# Charge and Aromatic Packing at an Antibody Interface with a Bacterial J Domain

A helical surface that mixes basic, acidic and nonpolar side chains poses a problem for an antibody, which must answer each charge while covering the hydrophobic groups between them. The target here, a bacterial J domain-containing protein, presented such a surface to an Fv. All structures and binding outcomes below were computed, not measured.

Target sequence: MNHINRCYEILGLQPGVTLEQVKQAYRDLTMVWHPDRFSHNPRLQEKAQEELKKINEAYEVLKSSTFSASANTHSSSSASSTDERSDSQKTRQSNSY

Starting heavy and light chains: VH: QVQLVQSGAEVKKPGASVKLSCKASGYTFTKYWIHWVRQAPGQSLEWLGWIEPDDGDTQYSQKFQDRVTITRDTSARTSYMELSSLRSGDTAVYFCARGLDRYGYYILGYWGKGTLVTVSS VL: DIQMTQSPDSLAVSLGERATINCKSSQSLYRSKYGYNLIAWYQQKPGQPPKVLIYWNGRRVSGVPDRFSASGSGTDFTLTISSLQAADVAVYYCHQTLQVPLTFGQGTKVEIK

Backbone model:
Amino acid sequence: MNHINRCYEILGLQPGVTLEQVKQAYRDLTMVWHPDRFSHNPRLQEKAQEELKKINEAYEVLKSSTFSASANTHSSSSASSTDERSDSQKTRQSNSY
Amino acid sequence: QVQLVQSGAEVKKPGASVKLSCKASGYTFTKYWIHWVRQAPGQSLEWLGWIEPDDGDTQYSQKFQDRVTITRDTSARTSYMELSSLRSGDTAVYFCARGLDRYGYYILGYWGKGTLVTVSS
Amino acid sequence: DIQMTQSPDSLAVSLGERATINCKSSQSLYRSKYGYNLIAWYQQKPGQPPKVLIYWNGRRVSGVPDRFSASGSGTDFTLTISSLQAADVAVYYCHQTLQVPLTFGQGTKVEIK
Repeated sequence: MNHINRCYEILGLQPGVTLEQVKQAYRDLTMVWHPDRFSHNPRLQEKAQEELKKINEAYEVLKSSTFSASANTHSSSSASSTDERSDSQKTRQSNSY
Repeated sequence: QVQLVQSGAEVKKPGASVKLSCKASGYTFTKYWIHWVRQAPGQSLEWLGWIEPDDGDTQYSQKFQDRVTITRDTSARTSYMELSSLRSGDTAVYFCARGLDRYGYYILGYWGKGTLVTVSS
Repeated sequence: DIQMTQSPDSLAVSLGERATINCKSSQSLYRSKYGYNLIAWYQQKPGQPPKVLIYWNGRRVSGVPDRFSASGSGTDFTLTISSLQAADVAVYYCHQTLQVPLTFGQGTKVEIK
């Protein structure tokens, strides 16, 4: 719980926003910290790489958590499949089975 | 080293559907967006949609939203684009393209050679 | 939808001379949140797919010759070829990368005079 709330905080979000809002925040932040923006300043490049690492890690946690919650509500048996699966892509509410 | 290999030319009649493929190699397939873009003979480029291969999320041009479906098979490192209810105005070369980098989502950095689809009665 | 309008539709330039292609968007492509003008430029030779040359605030893609440059801000953008070579005969497209549907200009055909 505290770990997941920190991931929301890293993306500048409230806990419980939609996966689409998580994805949009992720895209916005990766564009803000894009390496091309800082190519002229080695110190800022290093900071950008650090920020991008935190942003990517937070996104992976939230994406995985949201997918698992969606799968459970769709009456899947609670198989502990290692879920880096990407398949909740339908129409802004990922409900593929 | 990045390659996008597209399926061969198609000839279709009005009202049919076509499903094109785009096989990727030379990079981590799930880390980069794939776009589909078409070009009618002598015309400009027209964007159809994108797919995020990691989770299969898509967005389509509103013009094509009820006729286009973009999918992927991560194990085959392949994206597919299906266009239904074909009409003569759909005659075009259909390209797949990968984003330039992980975070330049809309910059079309690597392109397949295209697939000609001809719609004629 | 954001319209992208290029001028001229075609351009004939002597070898070694400057070619200038203009592109105008129907709304600003600048996003202060990112600090970019969200535009890209593509070259397309006959029978080939497009090739990206320059994106955003004039960044050349690796391998694109220095004679290609881009400038502009907001709604008005320019691609310049400082010294035209035979290999530069192509159609050039501007492309807004701000929002879907991603839209292209109608193209500018560059020929040797």

Residues were numbered sequentially along each chain. Each design was built on, and compared with, the best so far, termed the reference.

In the starting model, acidic residues of heavy CDR-H2 faced target K23 and K63. Heavy Y103 and Y105 lay against the helical face around target T30, while the light chain covered target D28, M31, D36 and R37.

## The light-chain edge and the heavy-chain loops

Given light Y36R, the binder was predicted to bind about as well as before. The tyrosine had packed against target M31 and R37. In a different pose, the arginine kept M31 and formed a salt bridge with target D28, perhaps an even trade. The starting design remained the reference.

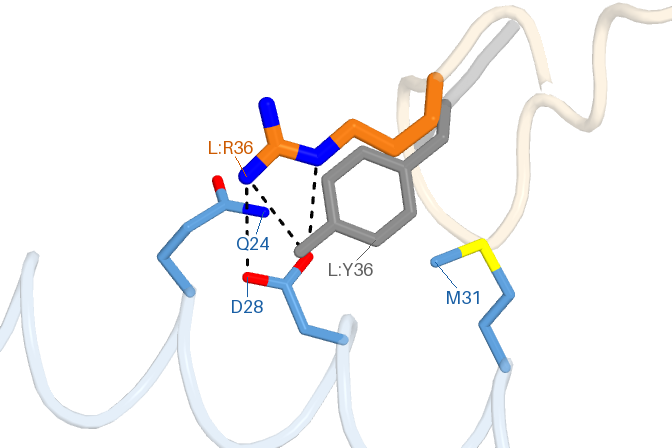
Light Y36R near target Q24, D28 and M31, with the old side chain gray, the new one orange and target residues blue. Only one of the repeated predictions is pictured each time, with dashes for its possible hydrogen bonds; the text follows the consensus of the predictions, so the two can differ.

With heavy D101Q, Y103V and Y105Q, the modelled grip loosened greatly. Heavy D101 had hydrogen-bonded to target H34, Y103 to target N56 and Y105 to target T30, and the rings had covered target R27, T30, M31, H34 and L52. No reliable pose emerged. Lost aromatic surface was a plausible cause, although the substitutions could not be separated.

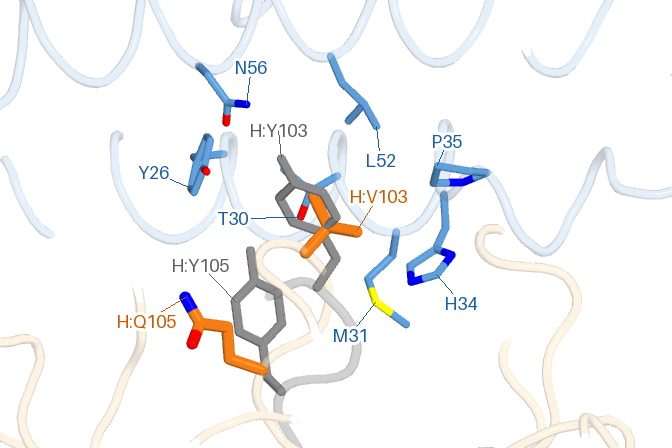
Heavy Y103V and Y105Q with target T30, M31, H34, L52 and N56.

For heavy D57E and G104S with light R59K, the prediction was enhanced binding. The longer heavy E57 kept the salt bridge to target K23 without the close approach to acidic target E20. Heavy S104 hydrogen-bonded to target H34, which glycine had only grazed. Light K59 still packed on target D36 but gave up arginine's salt bridge there and its hydrogen bond to target S39. The pose shifted, and no single substitution could be credited. This design became the reference.

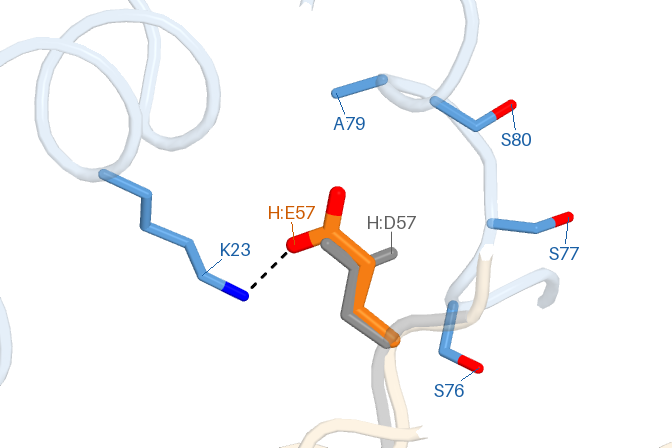
Heavy D57E with target K23, S76 and S77.

Heavy Y106D with light R31Y was judged a large loss for predicted binding. Heavy Y106 had only brushed target R27, light R31 had no persistent contact, and the variant could not be placed with confidence. The contacts did not explain the loss, and the reference stood.

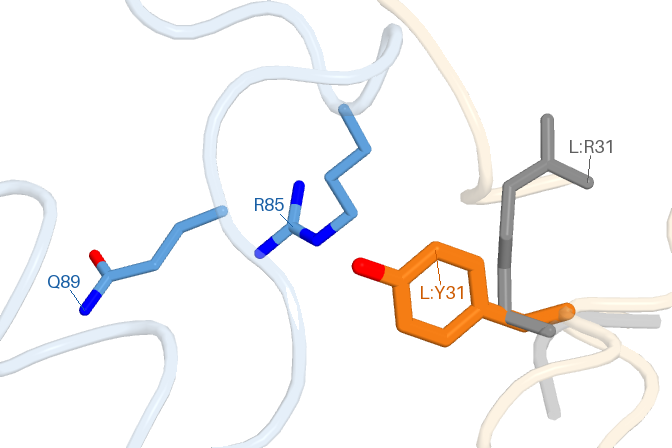
Light R31Y with target R85 and Q89, overlaid on the earlier pose.

## The helical face around target T30 and M31

A binder given heavy Y103F with light Y34K and G35N was expected to bind far worse. Phenylalanine lacked the hydroxyl available for heavy Y103's hydrogen bond to target N56. Lysine removed a light-chain ring that had packed on target M31 and V32 and hydrogen-bonded to target D28, while light G35 had only skirted target R37. With no dependable pose, the cause remained unresolved.

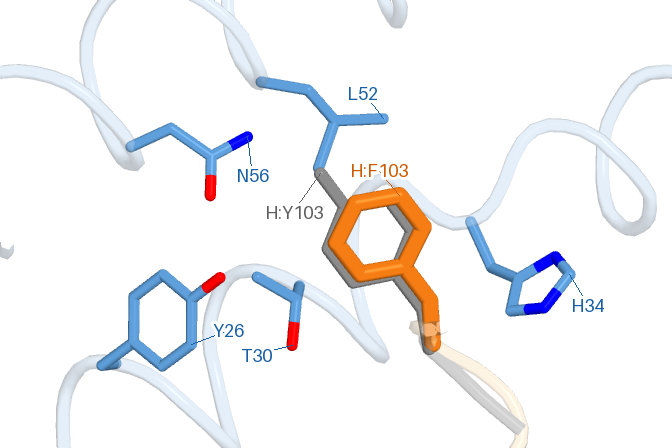
Heavy Y103F with target T30, L52 and N56, overlaid on the earlier pose.

With heavy W50H, S104Q and Y105Q, the predicted grip weakened. Heavy position 50 made no stable contact either way, and heavy Q104 kept the hydrogen bond to target H34 while adding packing there. Heavy Q105, however, lost the tyrosine's contacts with target R27, T30 and M31, and heavy W33 and E52 also left target R27 as the pose shifted. Uncovering this patch may have outweighed the gain. The reference was retained.

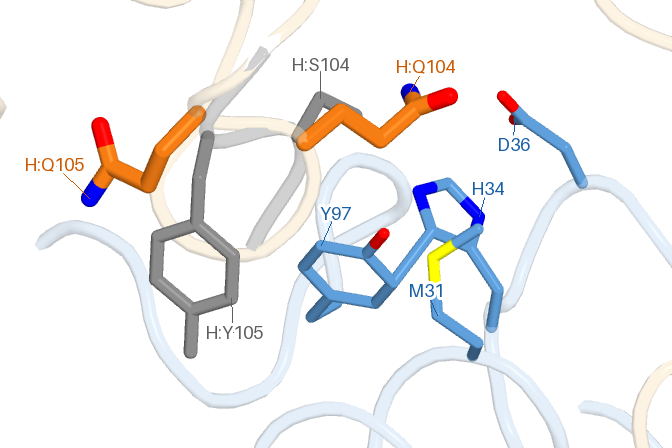
Heavy S104Q and Y105Q with target M31, H34 and D36.

## Charged contacts and neighboring loop residues

When heavy D55N was examined alone, the prediction was reduced binding. The aspartate had formed a salt bridge with target K23, which the asparagine scarcely reached in the shifted pose. Since the side chains are similar in size, the result pointed to the negative charge as the useful property.

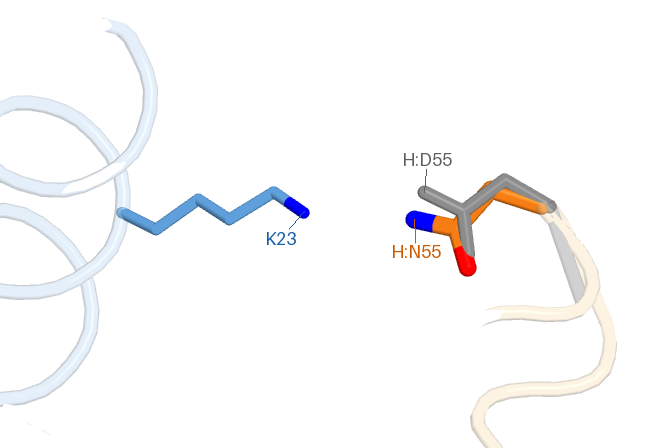
Heavy D55N beside target K23.

Light Y36R, tested again on the current reference, counted as a gain for predicted binding. The arginine preserved the tyrosine's hydrogen bond to the backbone of target M31 but replaced packing on target R37 with a close approach of like charges. Meanwhile the pose shifted, and light W56 came to pack on target R37, which may have compensated. Given its earlier neutral result, the substitution's value appeared to depend on the surrounding sequence. It was carried into the new reference.

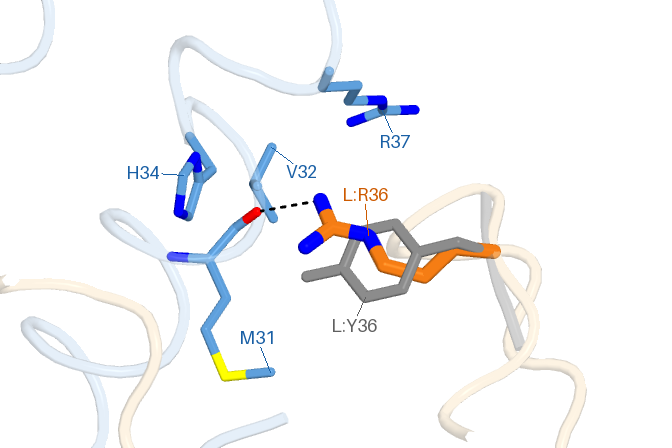
Light Y36R with target M31, V32, H34 and R37.

Given heavy I107L, the binder was predicted to bind far worse. Neither isomer made lasting contact with the target, yet the pose moved, separating heavy E57 from target R27, light K33 from target V32, and the light Y34 ring from target D28. The β-branched isoleucine may have supported the shape of CDR-H3.

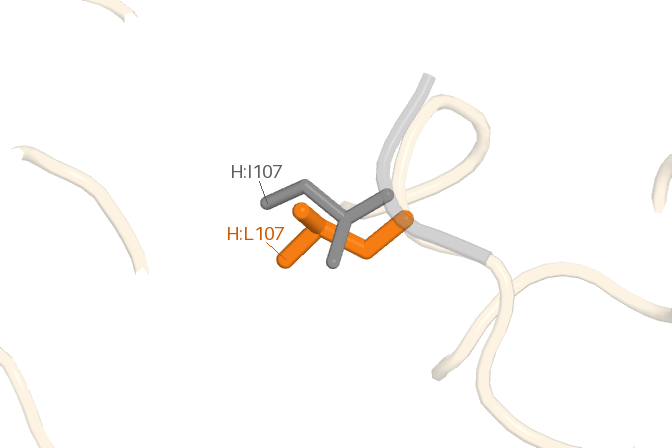
Heavy I107L, with no target residue close enough to be drawn.

With heavy E57D and T58I, the modelled grip neither tightened nor loosened appreciably. Heavy D57 kept the glutamate's salt bridges to target K23 and R27 and avoided target E20, which the glutamate approached in this reference. Heavy I58 merely grazed target K90 and Q93, where threonine had made no regular contact. Either acid therefore seemed adequate at heavy 57, and the reference was unchanged.

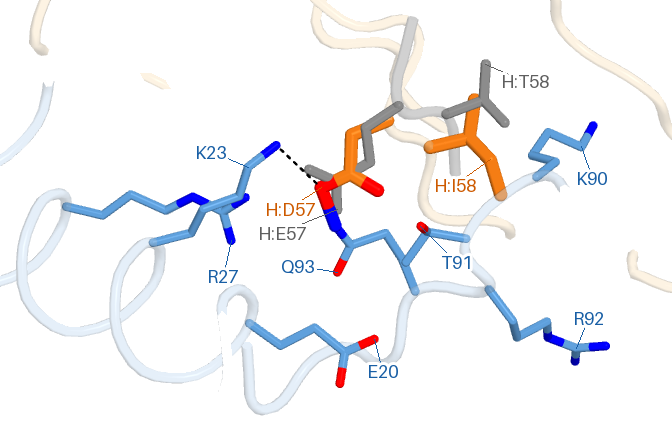
Heavy E57D and T58I with target E20, K23, R27, K90 and Q93.

For heavy S104R, the prediction was sharply reduced binding. The serine's hydrogen bond to target H34 disappeared, and arginine found no consistent partner. Heavy D101 also lost target H34, and heavy E52 its salt bridge to target R27, although light W56 gained packing on target M31. A long, cationic side chain probably fitted poorly here and displaced its neighbors.

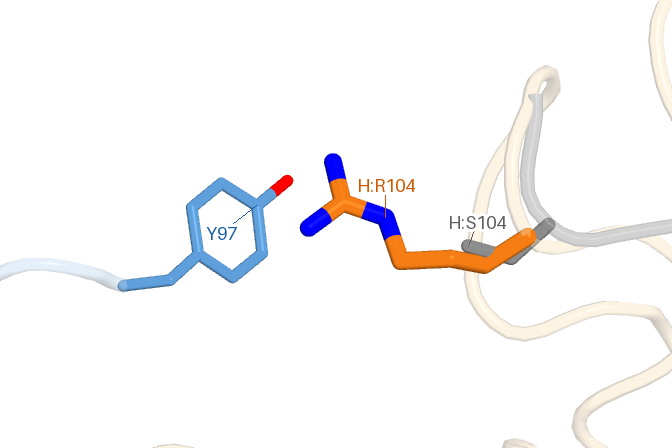
Heavy S104R with target Y97.

## The interface margins and the acidic loop

Heavy G56A with light Y34F and Q99E was judged about neutral for predicted binding. Light F34 lost the tyrosine's hydrogen bond and packing with target D28 but stayed against target M31 and V32. The other positions made no sustained contact before or after. The ring thus seemed more important than its hydroxyl. The design was not adopted.

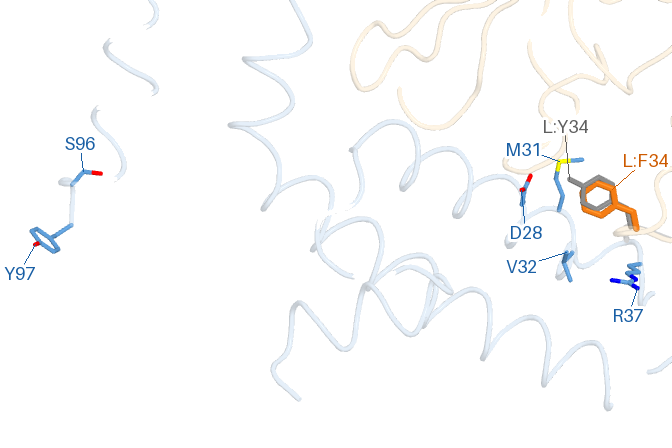
Light Y34F with target D28, M31, V32 and R37.

A binder given heavy G99V and light I39Y was expected to bind better. Neither position engaged the target steadily, before or after. As the pose shifted, light W56 moved from target R37 onto M31, while the hydrogen bonds from heavy S104 to target H34 and from light K59 to target S39 were lost. The larger side chains may have repositioned the loops, but the contacts did not clearly explain the gain. Both substitutions entered the new reference.

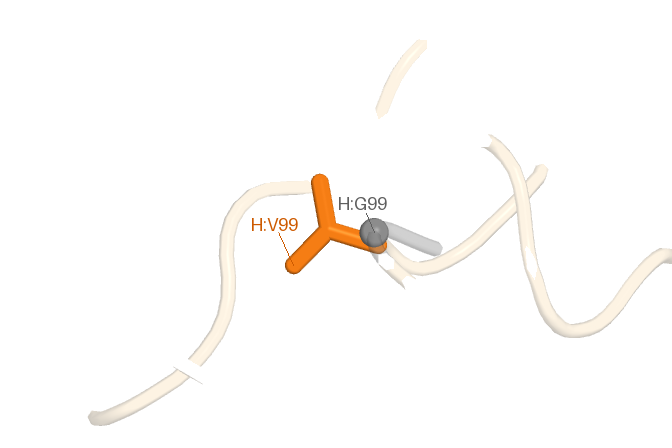
Heavy G99V, with no target residue within drawing range.

With heavy E52D and light L38E, the computed grip loosened. Heavy E52 had formed salt bridges with target K23 and R27, whereas the shorter aspartate only brushed R27. Light E38 lost leucine's marginal contact with target M31, and light R36 lost its hydrogen bond to that residue's backbone. A new hydrogen bond from heavy R102 to target N56 did not make up the difference. Insufficient reach at heavy 52 was one plausible cause.

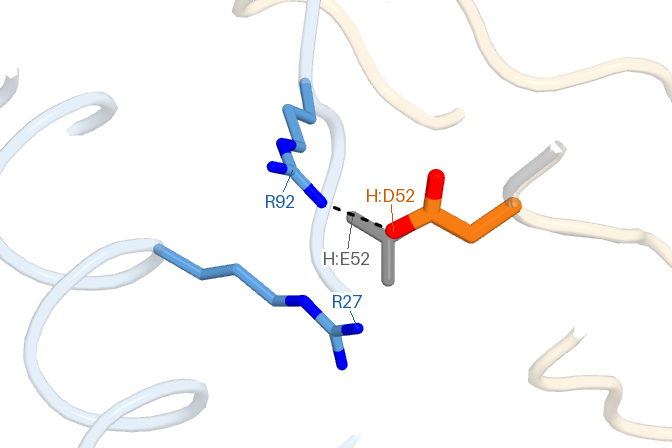
Heavy E52D with target R27 and R92.

For heavy D54G and Y103D with light Y55H, the prediction was greatly reduced binding. Heavy G54 forfeited the salt bridge to target K63. Heavy D103 still packed on target T30 but lost L52 and N56. Light H55 only grazed target D36, where tyrosine had both packed and hydrogen-bonded. Heavy E52 also lost target K23, so the damage could not be assigned to any one region.

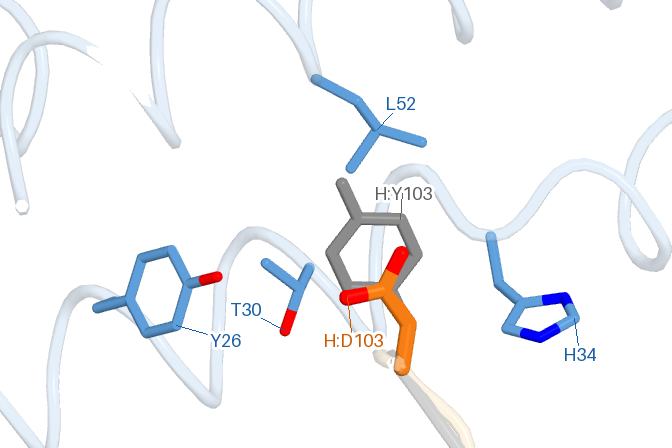
Heavy Y103D with target Y26, T30, H34 and L52.

Heavy D55E with light Y55P counted as a loss for predicted binding. In a different pose, heavy E55 kept the salt bridge to target K23 and added packing on target K63, while light P55 lost the tyrosine's contacts with target D36. The proline, which might also have distorted the backbone, was the likelier cause, though it was not tested alone. The reference stood.

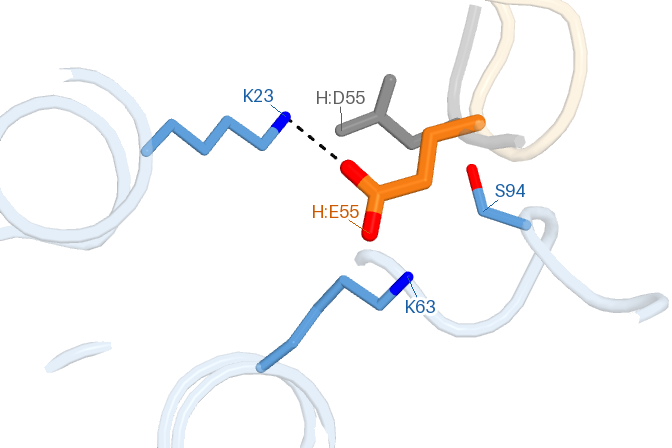
Heavy D55E with target K23, K63 and S94.

## The interface as a whole

The best design carried heavy D57E, G99V and G104S with light Y36R, I39Y and R59K. It was predicted to bind far better than the starting antibody, with moderate confidence in the modelled interface.

Final heavy and light chains: VH: QVQLVQSGAEVKKPGASVKLSCKASGYTFTKYWIHWVRQAPGQSLEWLGWIEPDDGETQYSQKFQDRVTITRDTSARTSYMELSSLRSGDTAVYFCARVLDRYSYYILGYWGKGTLVTVSS VL: DIQMTQSPDSLAVSLGERATINCKSSQSLYRSKYGRNLYAWYQQKPGQPPKVLIYWNGKRVSGVPDRFSASGSGTDFTLTISSLQAADVAVYYCHQTLQVPLTFGQGTKVEIK

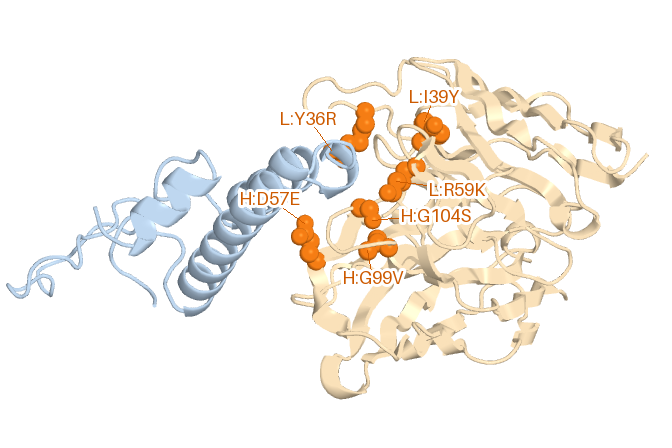
The final complex, with the target pale blue, the binder pale orange and side chains differing from the start as orange spheres.

The predictions favored an acidic CDR-H2 against target K23, R27 and K63: glutamate at heavy 52, aspartate at heavy 54, a retained negative charge at heavy 55, and either acid at heavy 57. They also favored aromatic cover, with heavy W33 on target R27, heavy Y103 and Y105 around target T30, L52 and N56, tyrosine or phenylalanine at light 34 over target M31 and V32, light W56 on target M31 and H34, and light Y55 at target D36. Evidence for these rings came from retained contacts and combined substitutions.

Arginine at light 36 was favored only in a suitable background, and heavy V99 and light Y39 only as a tested pair. The predictions argued against neutralizing heavy D55, placing arginine at heavy 104, or exchanging the contacting rings for nonaromatic residues. They also favored keeping heavy I107, where even a conservative substitution without direct target contact was costly.